Client: What is the target, and where is its site?

Consultant: It is an endonuclease from Lentzea, possibly just one domain. The site combines a long, exposed loop with neighbouring helices. All structures and binding changes here are a model's predictions, not observations.

Client: The target sequence is MTSAGFDAKFLGTAAGIPVLTEPGAADAVELDGSTTIDYTHFSLAMSKSRKFASWVAWNIDGGEMKALSRSNIPFVKDKRIPAEFQTGDELYRGNRLDRGHLARRADLCWGPKTEAQKANRDSFFFTNITPQMDDFNQSTKEGLWGRLENAVLADVDVDDLKVSVYGGPVFNADDRVFRGVAIPREFYKAIAFVVDGELRCSAFLLTQNIILAEALDLDEFRVFQVSLTELEKRVSLTFPAELHAADTASVQLLDETERKPLDSLADIRW

The starting design, a 67-residue minibinder, is MRREFNFTPEELREVYKKIVEGLNKPNLSPEERVELYAQLEEFSEYLPDDIFAEVDRKTGKFKLVEV

Modelled complex:
């Protein structure tokens, strides 16, 4: 079988892709009658107006990982999709915005070498990329946010070492516009896995503190563990019922302002 | 901004070997394992295309592969 894309049964039980809701559904790029665009080990949907993915879903096989070199792989637009609905070098060239993977390159490189190499190359399609500030956002890559997938694999006895991840930007109406592109400043991630035959899903929101517009004193990123129901209030997505039933943060808080950001990996409810 | 390390190719290979050896140690704490995974991922970006680390599913151990 040569099927590409996210495998909704990767974990041995159903853990499907999210469904776009309005206004996101009307704003989605279509390819061959579908809003789901498939790559090796991941799938995504694109926003026409924002020119970034609305969601990315990917599979991680921790038992078959290959730590491959990224050298000489160019970032490219996906020719299956109109170029005007993608953000490429016109944004990133000649400035300090970095090209950040939504589905992490290291997460995708598993399986037989040829397949892992294809996943490595596919991860560089601009459909899988969002801008992040140079040096300003470096702490997210080396901090809690960038380590969530490895944390679940290190801290939890995950069946078969298999994980499915969902992520993307939160599209805020007040996102700053640069070179005609509204730049996301918030991101979400949901991690699905199985422990002793039982599906679990843990969701997270990366948000900047009310940054006073000064990068130097406000490079405070806050990661919150949130329920999928809370996440759905921030994004035009509905997650499948099986993920809601598996939500590790389903206990309601009395007041959202009482929710504390995560200080360390040990604070996570898996 | 990328790291500014003056590693020779031989030095990079030795650092990578040490990371792989560390990942294979028994009784790693979750924190140690996460850190070593992060180092492995970071250093793989500097290596030539003809070397990589992979997991042996049977043993759960990492090994270095040269092409």
């Amino acid at each position: 079988m040569t099927s590409a894309g996210f495998d909704a049964k990767f974990l041995g039980t159903a853990a499907g892709i999210p469904v776009l809701t309005e206004p996101g559904a009307a704003d989605a790029v279509e390819l061959d009658g579908s809003t789901t665009i498939d790559y090796t080990h991941f799938s995504l949907a694109m926003s026409k107006s924002r020119k970034f993915a609305s969601w990315v879903a990917w599979n991680i096989d921790g038992g078959e990982m290959k730590a491959l070199s990224r050298s000489n792989i160019p970032f490219v637009k996906d020719k299956r999709i109109p170029a005007e609905f993608q953000t490429g070098d016109e944004l990133y060239r000649g400035n300090r915005l970095d090209r950040g993977h939504l589905a992490r390159r290291a997460d995708l490189c598993w399986g037989p070498k040829t397949e892992a190499q294809k996943a490595n190359r596919d991860s560089f399609f601009f459909t899988n990329i969002t801008p992040q500030m140079d040096d300003f956002n470096q702490s997210t890559k080396e901090g809690l946010w960038g380590r969530l997938e490895n944390a679940v694999l290190a801290d939890v006895d995950v069946d078969d070492l298999k994980v499915s991840v969902y992520g993307g930007p939160v599209f805020n109406a007040d996102d700053r516009v640069f070179r005609g592109v509204a730049i996301p400043r918030e991101f979400y991630k949901a991690i699905a896995f199985v422990v002793d035959g039982e599906l679990r899903c843990s969701a997270f929101l990366l948000t900047q503190n009310i940054i006073l517009a000064e990068a130097l004193d406000l490079d405070e990123f806050r990661v919150f563990q949130v329920s999928l129901t809370e996440l759905e209030k921030r994004v035009s997505l509905t997650f499948p019922a099986e993920l809601h039933a598996a939500d590790t943060a389903s206990v309601q808080l009395l007041d959202e302002t009482e929710r504390k950001p995560l200080d360390s990996l040990a604070d996570i409810r898996w | 901004m990328r790291r500014e390390f003056n590693f020779t190719p031989e030095e990079l290979r030795e650092v990578y070997k040490k990371i792989v050896e560390g990942l294979n140690k028994p009784n790693l704490s979750p924190e140690e394992r996460v850190e070593l995974y992060a180092q492995l991922e970071e250093f793989s970006e500097y290596l030539p295309d003809d070397i990589f680390a992979e997991v042996d599913r049977k043993t759960g151990k990492f090994k270095l592969v040269e092409v």

How do they meet?

Consultant: The binder's first strand pairs backbone to backbone with target M65 and A67. Its second helix runs from target R104 and R105 across to R147, N150 and A154.

Client: Step 1 edits the binder with F52->Y. What happens?

Consultant: It is predicted to be helpful and becomes the running best. Both rings, on the first strand, rest against target K66, L68 and K113. The added hydroxyl finds no new partner, so the contacts leave the gain unexplained.

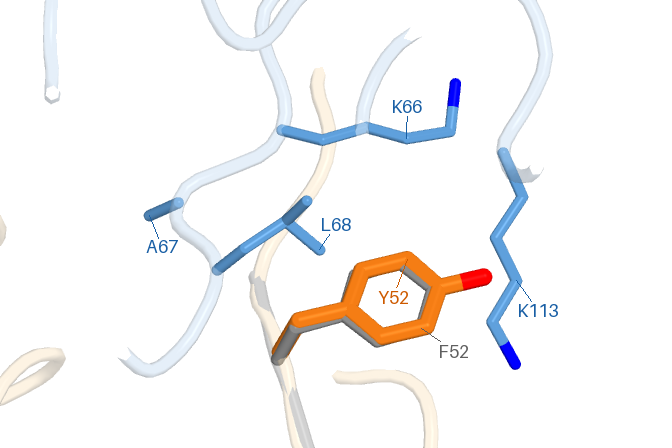
F52->Y beside target K66, L68 and K113, with the old side chain gray, the new one orange and target residues blue. The close-ups each come from a single predicted structure, whose polar contacts are dashed; the description keeps to bonds found in a majority of the models.

Client: Step 2 is R13->K + F62->W.

Consultant: The pair is predicted to be helpful and is carried forward. Binder position 13, in the first helix, has no lasting target contact either way. On the second strand, tryptophan reaches target M65, which phenylalanine does not. A broad ring suits methionine's greasy side chain, though neither edit is tested alone.

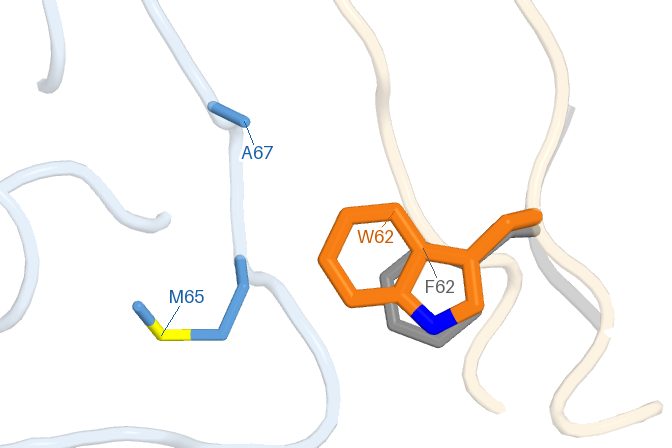
F62->W with target M65 and A67.

Client: What about V55->F in step 3?

Consultant: The prediction is harmless, with no real change, so valine stays. This strand position keeps its backbone bond to target M65. The ring reaches target L161, but packing on target E64 and M65 goes, as does binder R57's salt bridge to E64. These may cancel out.

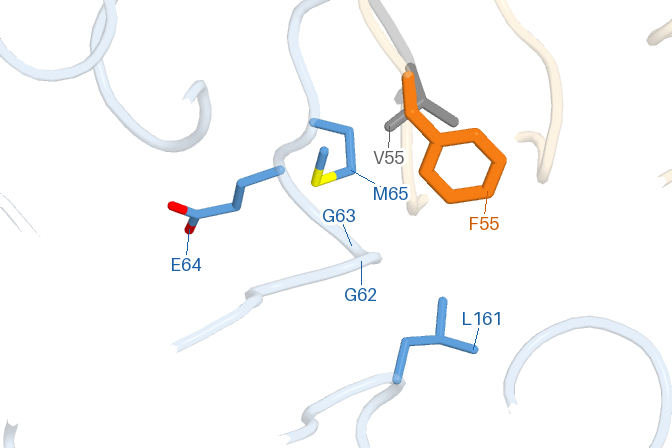
V55->F with target G63, E64, M65 and L161.

Client: Step 4 combines L40->E + A53->L + V55->A.

Consultant: That is predicted to be very harmful and is dropped. Binder E40, in the second helix, puts a charge where leucine meets nonpolar target A67. Binder L53 adds packing on A67, while binder A55 keeps only its backbone bond. Salt bridges to target R104 and R147 also vanish, although one forms with R70. Poorer nonpolar coverage is a plausible cause.

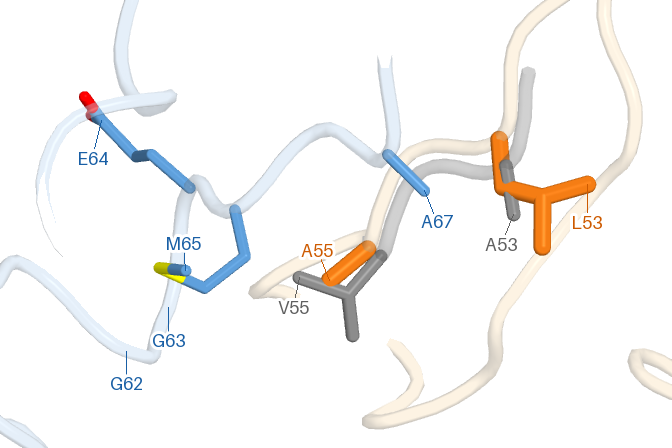
V55->A and A53->L along target G63, E64, M65 and A67.

Client: And step 5, Y37->E + L47->A + V55->F?

Consultant: Predicted binding is about level, making the set harmless, but it is not kept. Binder position 37, in the second helix, trades packing on target N150 for a hydrogen bond. Loop position 47 holds target S69 through its backbone, which alanine does equally well. Binder F55 touches target G63 but here misses L161.

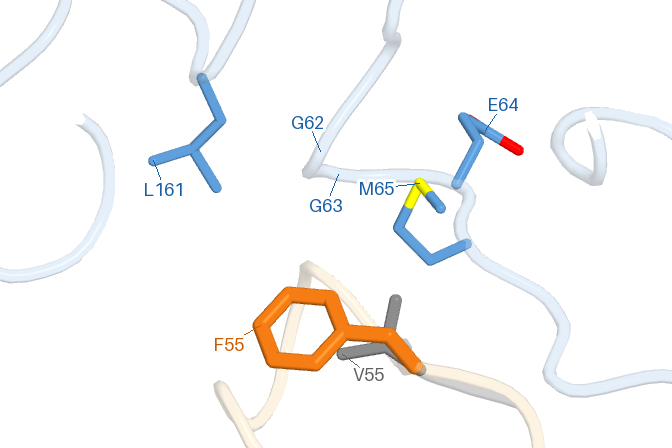
V55->F near target G63, M65 and L161.

Client: Step 6 is S44->D alone.

Consultant: It is predicted to be harmful, so serine remains. In the binder's second helix, serine nestles against target A67 and hydrogen-bonds to target R105. Aspartate forms a salt bridge with R105 but loses the A67 contact. Shedding water around a charge in this close space may cost more than the bridge returns.

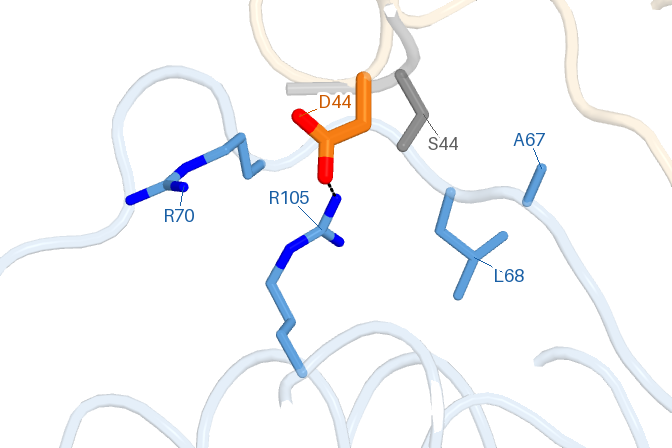
S44->D among target A67, L68, R70 and R105.

Client: How does step 7, E35->I + E41->K + V55->T, fare?

Consultant: The model predicts a very harmful change, and it is discarded. The two helix glutamates lose their salt bridges to target R147 and R104, and binder K41 sets a positive charge beside R104. That repulsion probably matters. Binder T55 adds hydrogen bonds to the target loop's backbone, without rescuing the set.

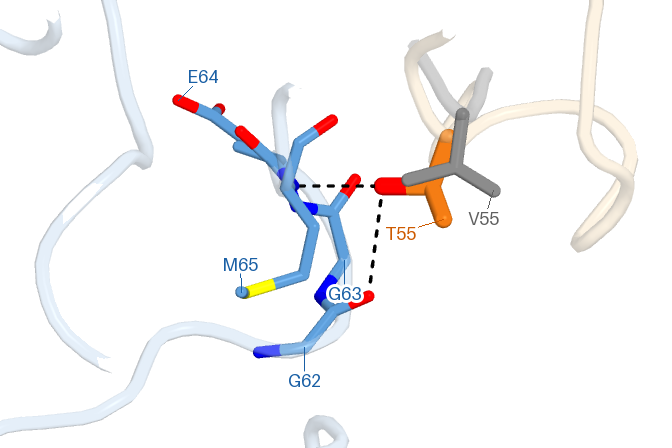
V55->T against target G62, G63, E64 and M65.

Client: Step 8 brings E35->S + Y37->R + L47->A.

Consultant: These are predicted to be harmful and are left behind. Serine no longer reaches target R147, and arginine shifts from target N150 to L153 and A154. Binder E41 also loses its bond to N150. Binder A47 keeps its backbone bond and is tolerated in step 5, so the helix edits are likelier causes.

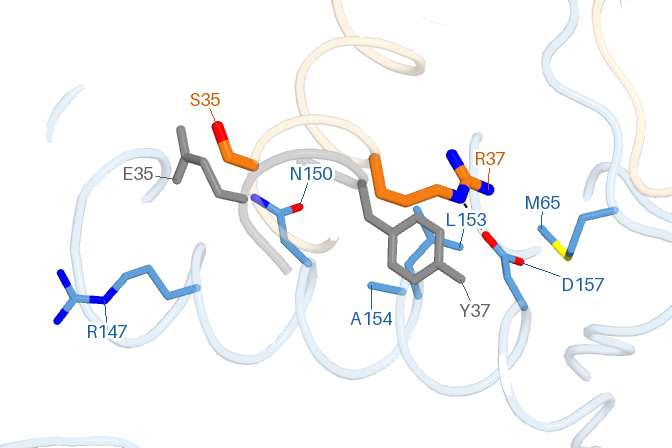
Y37->R and E35->S facing target R147, N150, L153 and A154.

Client: What does L40->K + L47->R + E54->S do in step 9?

Consultant: It is predicted to be very harmful and is rejected. The complex is too uncertain for new contacts to be read. The edits remove a leucine from target A67 and an acid from target K66, and add positive charge near an already basic surface, any of which could hurt.

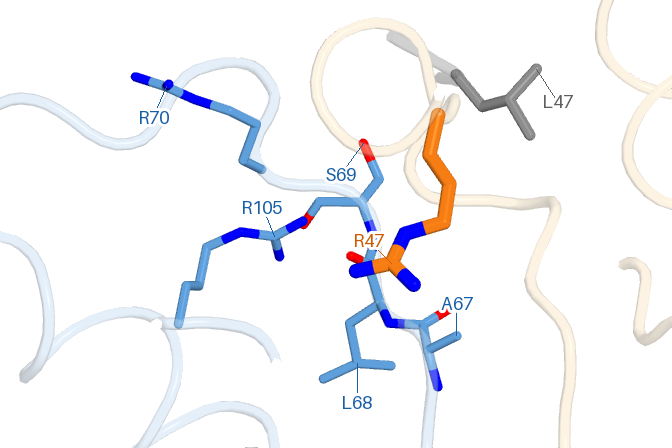
L47->R, laid onto the earlier design's pose, near target S69, R70 and R105.

Client: Step 10 is Y16->L + V55->F + V67->E.

Consultant: Together they are predicted to be helpful, giving a new running best. Binder position 16 gives up its hydrogen bond to target A67's backbone, and binder F55 reaches target L161. At the binder's tail, glutamate turns a glancing contact with target K113 into a salt bridge. Binder E45 also gains backbone bonds to target S69 and R70. Since V55->F alone changes little, the new bridge is an appealing explanation, but it is not isolated.

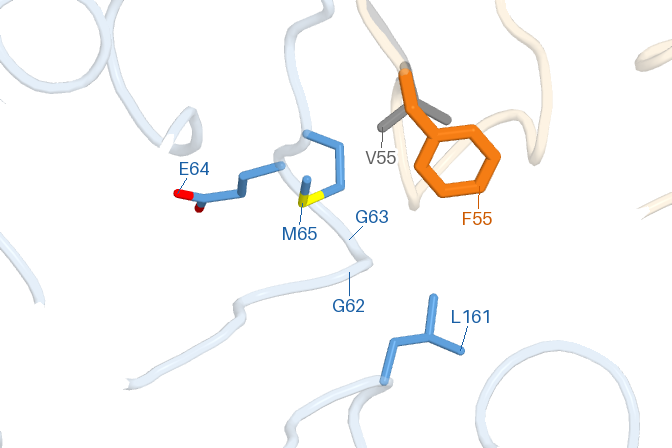
V55->F alongside target G63, M65 and L161.

Client: And E54->F + F55->L + D56->G in step 11?

Consultant: Harmful is the prediction, so the running best stands. Binder F54 still lies against target K66 but cannot pair with its charge, and binder L55 falls short of target L161. Position 56 has no stable target contact either way, though glycine may loosen the binder's strand.

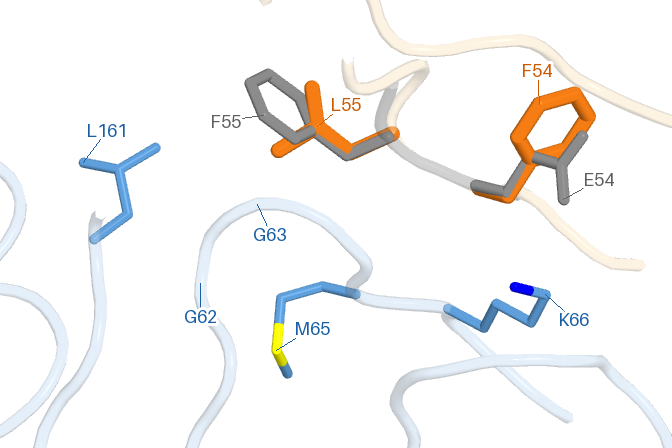
F55->L and E54->F with target G63, K66 and L161.

Client: Step 12 takes A53->L by itself.

Consultant: It is predicted to be harmless, without a gain, and alanine stays. Leucine preserves the backbone bond to target A67 and adds packing there. The backbone seems to do this position's work, which suggests the other edits drive step 4's loss.

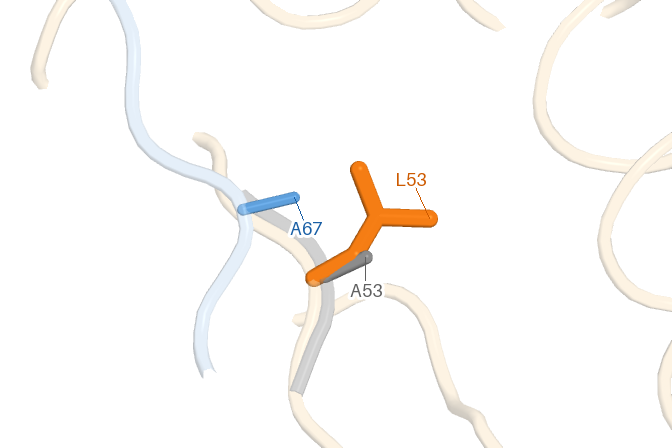
A53->L next to target A67.

Client: What of Y52->F in step 13?

Consultant: This reversal is predicted to be harmless, with binding essentially unchanged, and tyrosine is retained. Either ring covers target K66, L68 and K113. Step 1's advantage does not show in this background, so the hydroxyl appears dispensable here.

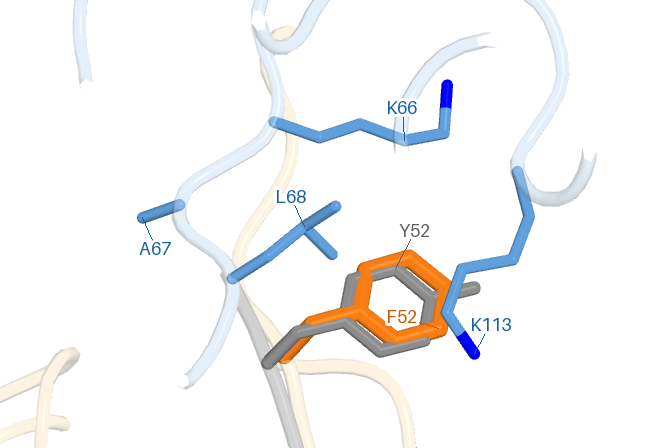
Y52->F against target K66, L68 and K113.

Client: Step 14 pairs L40->F + E54->I.

Consultant: The pair is predicted to be harmful and is not adopted. Phenylalanine extends from target A67 to L68, but binder P30 loses touch with target A154 and D155, as though the bulk shifts the helix. Isoleucine also forfeits the salt bridge to target K66. Either could be responsible.

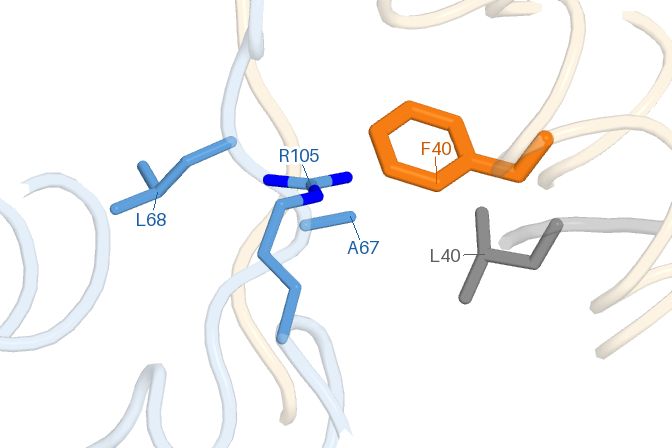
L40->F by target A67, L68 and R105.

Client: Step 15 is R2->N + R33->M + S44->T.

Consultant: The set is predicted to be harmless, making little difference, and is not kept. Binder position 2 stays off the interface, and methionine leans on target A154 as arginine does. Threonine keeps target A67 and adds L68, R70 and R105, while binder E45 trades backbone bonds for salt bridges. Unlike aspartate, this small uncharged residue appears to fit.

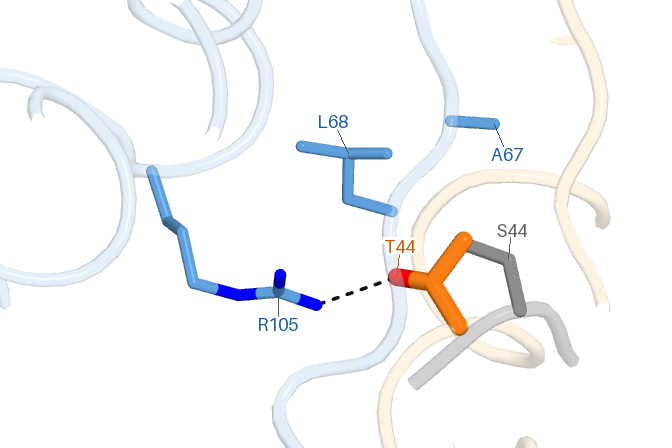
S44->T with target A67, L68 and R105.

Client: Which design is best overall?

Consultant: The one from step 10, predicted to bind far better than the start. It carries R13->K + Y16->L + F52->Y + V55->F + F62->W + V67->E.

Its sequence is MRREFNFTPEELKEVLKKIVEGLNKPNLSPEERVELYAQLEEFSEYLPDDIYAEFDRKTGKWKLVEE

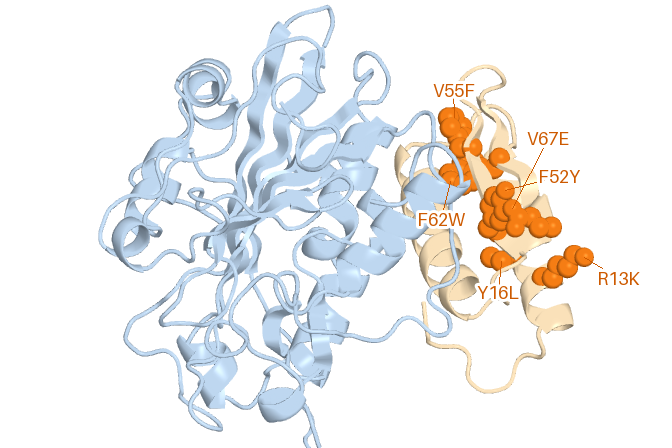
The final complex, with the target pale blue, the binder pale orange and side chains that differ from the start as orange spheres.

Client: So what does this target want from a binder?

Consultant: The predictions favor a strand whose positions 53 and 55 pair with the backbone of target A67 and M65. Around it, they favor an aromatic ring at binder 52, valine or phenylalanine at 55, tryptophan at 62, leucine at 40 and a small uncharged residue at 44. Glutamates at binder 35, 41, 54 and 67 match target R147, R104, K66 and K113, though that evidence comes from combined edits. They disfavor removing those acids, adding positive charge near the target's arginines, or placing a charge against target A67.